Side-chain substitutions in a minibinder against a DUF302 protein

The target is a DUF302 domain-containing protein from Pseudomonadota.

Target sequence: MLNRRSLAVALAISALIPIPAQAAQNGIVEGKSAYSMSETIDRLKKDVAAKGITFFAEIDQTKLAADAGIKLGPSTLLIFGNPALGSQFMTSNPQAGIDWPVRLLVIEDKNGQVWTIYNDFGYIARRHHISNRAAAFKMASEVIASITSSVKK

Starting binder sequence: MEKARRILDEILEEIRRRGAEDPNDAYRIFTVVFFGNELLARLDDEEMEVFHALYRFLKELAERQ

Predicted complex (target, then binder):
């Protein structure tokens, strides 16, 4: 029979187990840029190219919202990836294709701070229950962290 | 490990050919050769772990410059 002390020990043990960072739980990783919107985007695209990674698209969400009559602060989505690395994910679970190529959001908040925002690949692996490609997901996660660090404040 | 050896050989040959002068050069050459190699898609997890470890090593060396 469980008692108050047995329950407290179980809760304490659970509290000692590291909880993934806030960003890892919801999958969102944020970073502050030291540069303007346009410079941040230009530097990110250059770093992607310098790594031999393919750039697919730039989507100006602010302009798209304005086309619909909606005012939206600066917001641009960058889409890039490496097909060979991305295939590691999708051959394990085709559903993971909903999260590849990489989508990197660049926004400017009302205080003028530019942010980079993306989904952590460790989170994507857990979301799709992929355990047989751990090294590929770690590589992807660290590569995108390196790309965003190129503009880091 | 045959695929990993072939990729490693290509990286080392490119470093030798270009004459990498510092850790940033080696890091850039690694990423270009590795991500451009068709064998990447066929690496098993053990082979991929080799390149993940090499990536971290070169990136850390480059950051210390």

All complex structures here are predicted, and every effect on binding is computed from them rather than measured.

The binder bearing F35I is predicted to underperform the parent sequence, meaning the best design so far, by a wide margin. In the parent, F35 on helix 2 rests against target I53, N82 and V143, and its backbone hydrogen-bonds to N82. The variant cannot be placed reliably on the target and is dropped. Isoleucine is still hydrophobic, so the likely problem is shape: a short, branched side chain cannot cover the same surface as a flat ring.

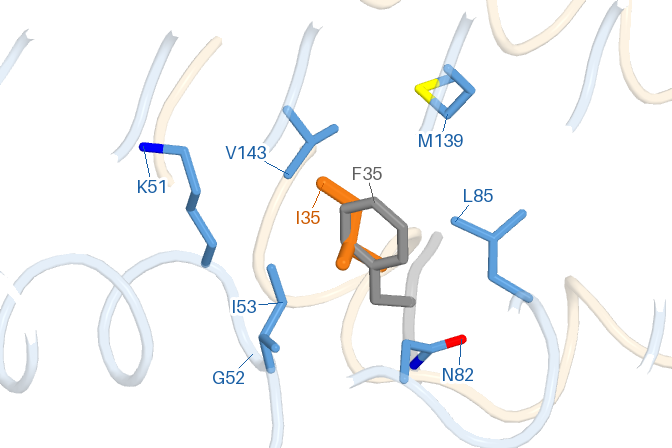
F35I overlaid on the parent's pose near target I53, N82 and V143, with the old side chain gray, the new one orange and target residues blue. The close-ups each come from a single predicted structure, whose polar contacts are dashed; a bond that most other predictions lack is treated as absent in the text.

Variant V32M+Y55S is annotated as affinity-preserving in the predictions. On helix 2, V32 only grazes target A50, K51 and G52, whereas methionine lies against all three and forms a backbone-to-backbone hydrogen bond with K51. On helix 4, serine keeps the tyrosine's contact with target M139 but gives up E142 and V143. Gains and losses may cancel, although neither substitution is tested alone. The parent stays.

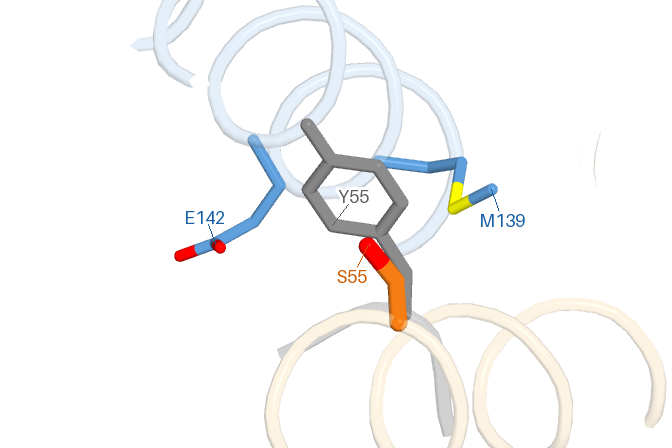
Y55S beside target M139 and E142, with the old binder overlaid on the new pose.

Predicted affinity for the L40K variant goes down sharply. Binder L40, on helix 3, sits against target A84 and L85 while its backbone hydrogen-bonds to Q88. With lysine, no dependable binding mode emerges, and the substitution is discarded. A charged group is probably a poor match for these two nonpolar neighbors, which offer nothing to replace the water it would shed.

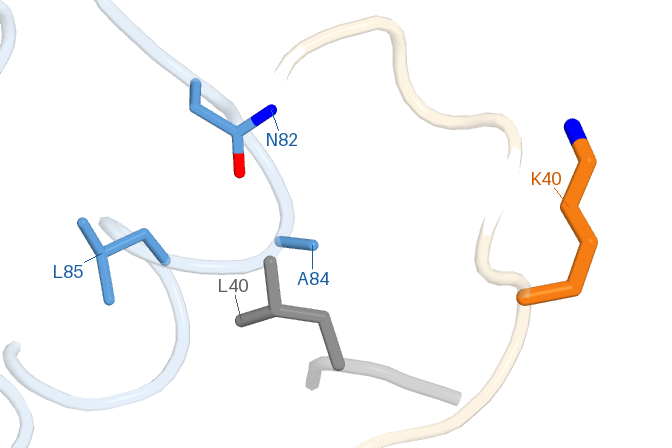
L40K overlaid on the parent's pose near target N82, A84 and L85.

Judged against the parent sequence, Y27W+A41G confers diminished predicted binding. Binder Y27, on helix 2, leans on target K51 and hydrogen-bonds to S146; tryptophan lacks the hydroxyl and merely brushes S146. On helix 3, glycine retains the backbone hydrogen bond to target Q88 but has no methyl group to set against A84. The salt bridge from binder R56 to target E142 also disappears. Either substitution could be responsible, and neither is kept.

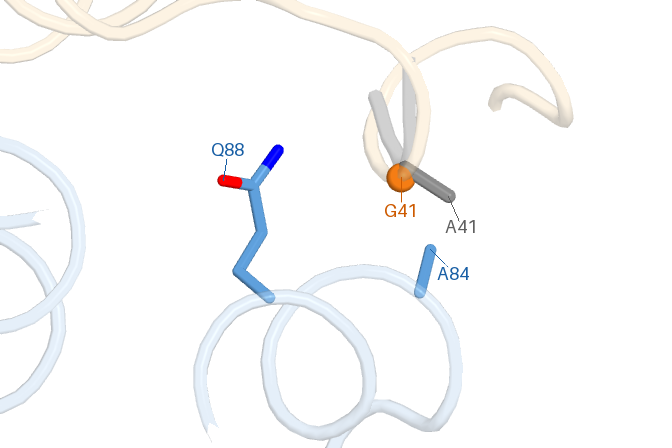
A41G beside target A84 and Q88.

The binder bearing F35W+L40K is expected to fall far short of the parent sequence. Its position on the target is uncertain, and it is set aside. The larger indole ring might crowd the space between target I53, N82 and V143. However, L40K alone already has a similar effect, so this variant says little about tryptophan at position 35.

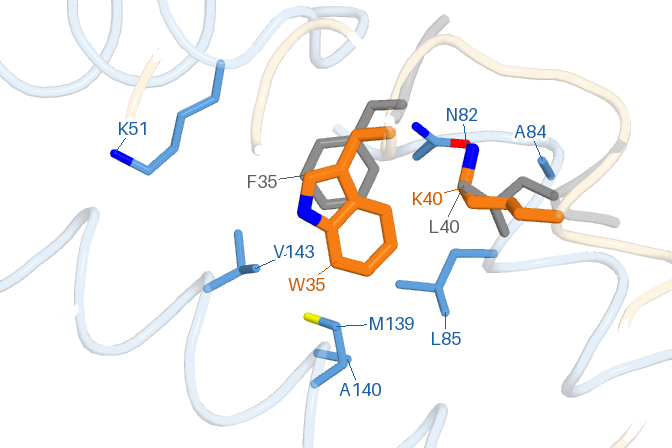
F35W+L40K near target N82, A84, L85 and V143.

Variant L40D is annotated as strongly affinity-lowering in the models. Aspartate loses the leucine's contacts with target A84 and L85 and is left just skimming Q88, while neighboring binder A41 also lets go of A84. New contacts from binder F30 and F35 to target M139 do not make up for this, and the parent stands. Since both charges fare badly at position 40, the site appears to need a nonpolar side chain.

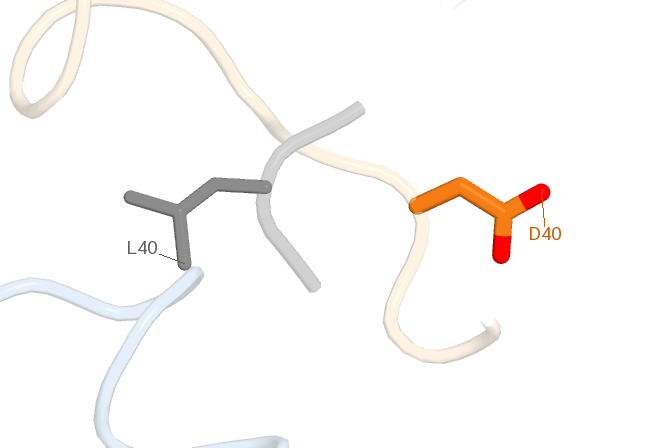
L40D with the old binder overlaid on the new pose, and no target residue close enough to be drawn.

Predicted affinity for the L40Q+A41L variant drops steeply. No trustworthy complex is obtained, and the pair is rejected. Glutamine puts a neutral but polar amide where leucine meets target A84 and L85, and the new leucine adds bulk where binder A41 lies close to A84. The first change fits the pattern at position 40, but the two effects cannot be separated.

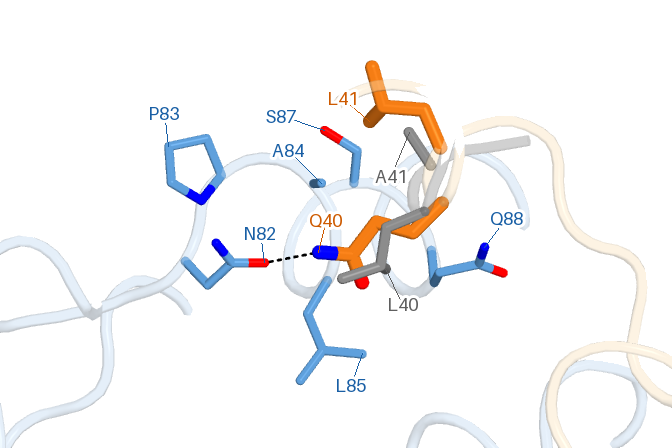
L40Q+A41L near target A84, L85, S87 and Q88.

Relative to the parent sequence, D45E confers improved predicted binding. Binder D45, on helix 4, contacts target R133 and hydrogen-bonds to the backbone of A134 and A135. Glutamate keeps the R133 contact and the bond to A135 but not the one to A134, and binder M48 loses touch with target Q88. These changes do not explain the gain. A carboxylate suits the exposed backbone amides at the start of a helix, and an extra methylene may let it approach with less strain. D45E becomes part of the parent sequence.

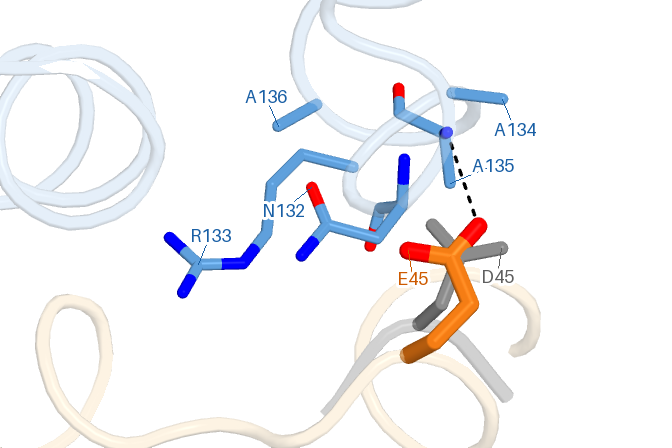
D45E beside target R133, A134, A135 and A136.

The binder bearing F35P+L40V is predicted to perform much worse than the new parent. It yields no credible pose and is not retained. Proline removes a ring that in this parent touches target M139 as well as I53, N82 and V143, and it can also distort a helix. Valine remains nonpolar but has less reach toward target A84 and L85. With both changed together, the share of each is unknown.

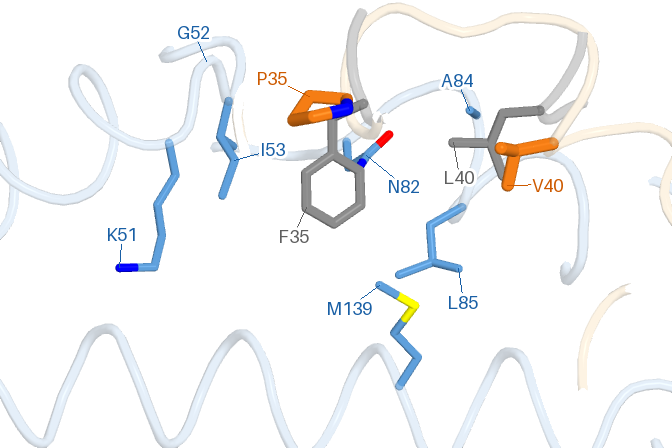
F35P+L40V near target I53, N82, A84, L85 and M139.

Variant Y55H is computed to be affinity-preserving. Histidine lies against target M139, E142 and V143, just as tyrosine does. Elsewhere, binder R28 gains contact with target A50, binder R56 loses contact with target E142, and binder K59 touches target S146 without its former hydrogen bond. Together with the earlier variant containing serine, this suggests that position 55 is fairly permissive. With no clear gain, tyrosine stays.

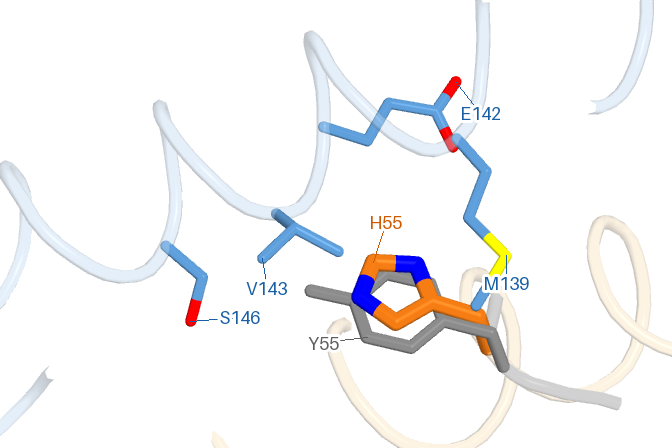
Y55H beside target M139, E142, V143 and S146.

Predicted affinity for the A41M+E45H variant falls a long way. The models offer no reliable arrangement of the complex, so the parent is unchanged. Methionine asks for more room than alanine next to target A84, and histidine removes the negative charge that faces target R133 and the A135 backbone. Both are plausible causes, and neither is isolated.

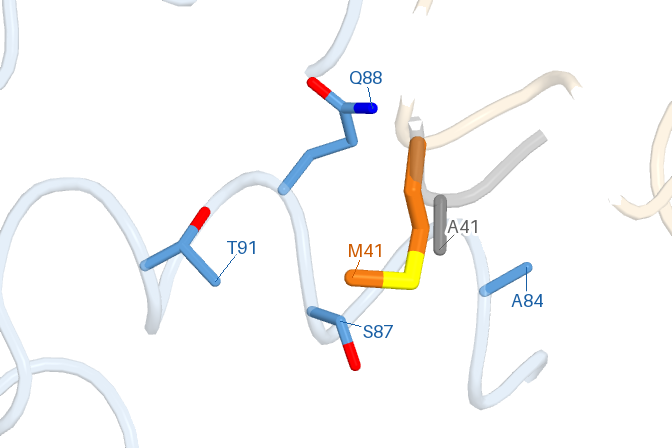
A41M near target A84, S87, Q88 and T91.

Judged against the parent sequence, E45L confers greatly diminished predicted binding. Leucine makes only glancing contact with target N132, A134 and A135, giving up both R133 and the hydrogen bond to the A135 backbone. Binder T31 also loses the hydrogen bond it makes in the parent to the backbone of target K51. Leucine is close to glutamate in size but cannot accept a hydrogen bond, so this site appears to depend on the acidic group. Glutamate is retained.

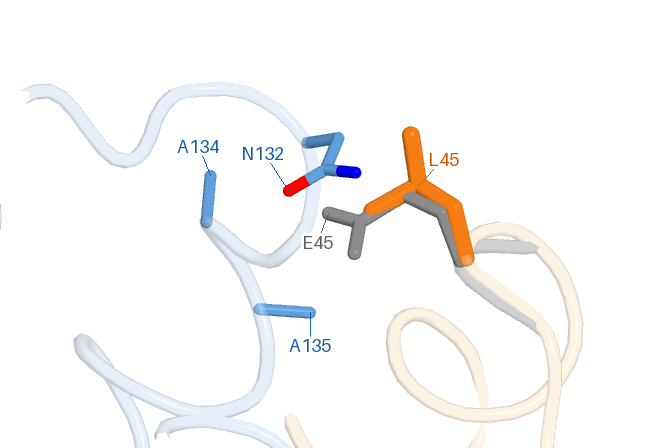
E45L beside target N132, A134 and A135, with the old binder overlaid on the new pose.

The binder bearing F51S is expected to underperform the parent sequence severely. Binder F51, on helix 4, has only marginal contact with target M139, yet the serine variant has no well-defined pose and is dropped. So small a contact does not account for the result. The ring may instead support the binder's own core, holding its helices in position to meet the target.

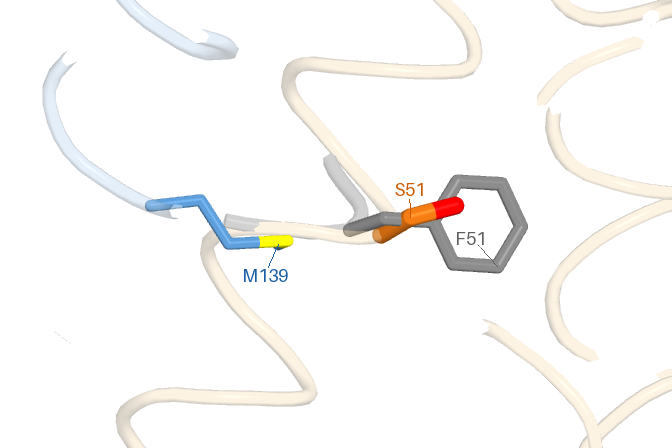
F51S overlaid on the parent's pose near target M139.

Variant T31D+R56L is annotated as heavily affinity-lowering in the predictions. In the parent, T31 on helix 2 rests on target K51 and hydrogen-bonds to its backbone, while R56 on helix 4 lies against target E142. The variant cannot be positioned with confidence and goes no further. Aspartate cannot donate a hydrogen bond as the threonine hydroxyl can, and leucine removes a positive charge beside an acidic residue. Either loss could matter.

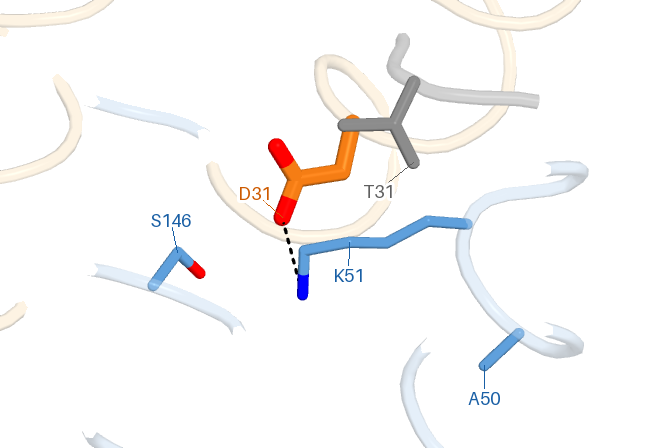
T31D near target A50, K51 and S146.

Predicted affinity for the F35M variant goes down substantially. Methionine preserves the backbone hydrogen bond to target N82 and the contacts with N82 and V143, but misses I53 and M139. Binder Y27 and T31 also lose interactions with target K51, and binder E45 leaves target R133. As with isoleucine, hydrophobicity alone seems insufficient; the broad, rigid ring probably seats the surrounding interface too. Phenylalanine remains.

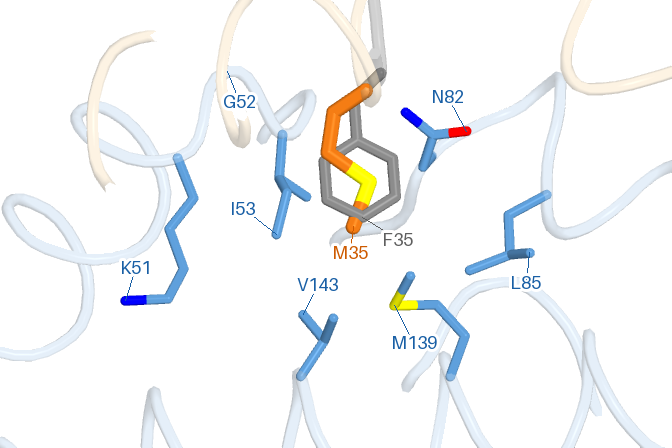
F35M among target I53, N82, M139 and V143.

Compared with the parent sequence, P23A+K59H confers improved predicted binding. On helix 4, histidine keeps the lysine's hydrogen bond to target S146 and also settles against that residue, although binder Y55 loses contact with target M139. Position 23, on helix 2, makes no consistent target contact before or after, so any effect of alanine is probably through the binder's own structure. Neither substitution can be credited alone, and both are carried forward.

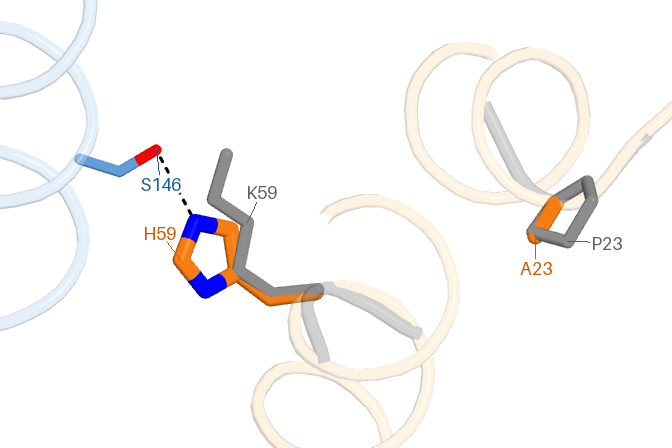
P23A+K59H with target S146, the old binder overlaid on the new pose.

The best design overall carries P23A+D45E+K59H. It is predicted to bind far better than the starting binder, with a confidently modelled interface.

Final binder sequence: MEKARRILDEILEEIRRRGAEDANDAYRIFTVVFFGNELLARLDEEEMEVFHALYRFLHELAERQ

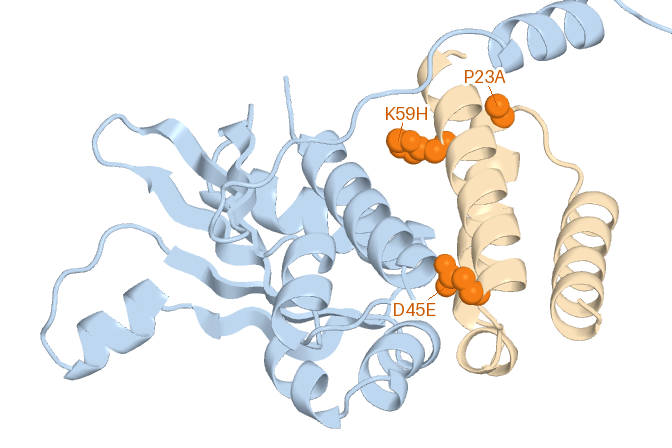
The final complex, with the target pale blue, the binder pale orange and side chains that differ from the start as orange spheres.

Against this target, the predictions favor three well-matched anchors on the binder. Position 35 needs phenylalanine to span target I53, N82, M139 and V143. Position 40 suits leucine against target A84 and L85. Position 45 needs an acid, preferably glutamate, facing target R133 and the backbone of A134 and A135. Binder F51 is also worth keeping, probably for structural support.

On weaker evidence from paired substitutions, the predictions favor binder Y27 and T31 beside target K51, a small alanine at position 41, R56 opposite target E142, and H59 at target S146 together with A23. Position 55 tolerates change. What to avoid is an aliphatic replacement for F35, a charge and probably any polar group at position 40, a nonpolar side chain at position 45, and a small polar one at position 51.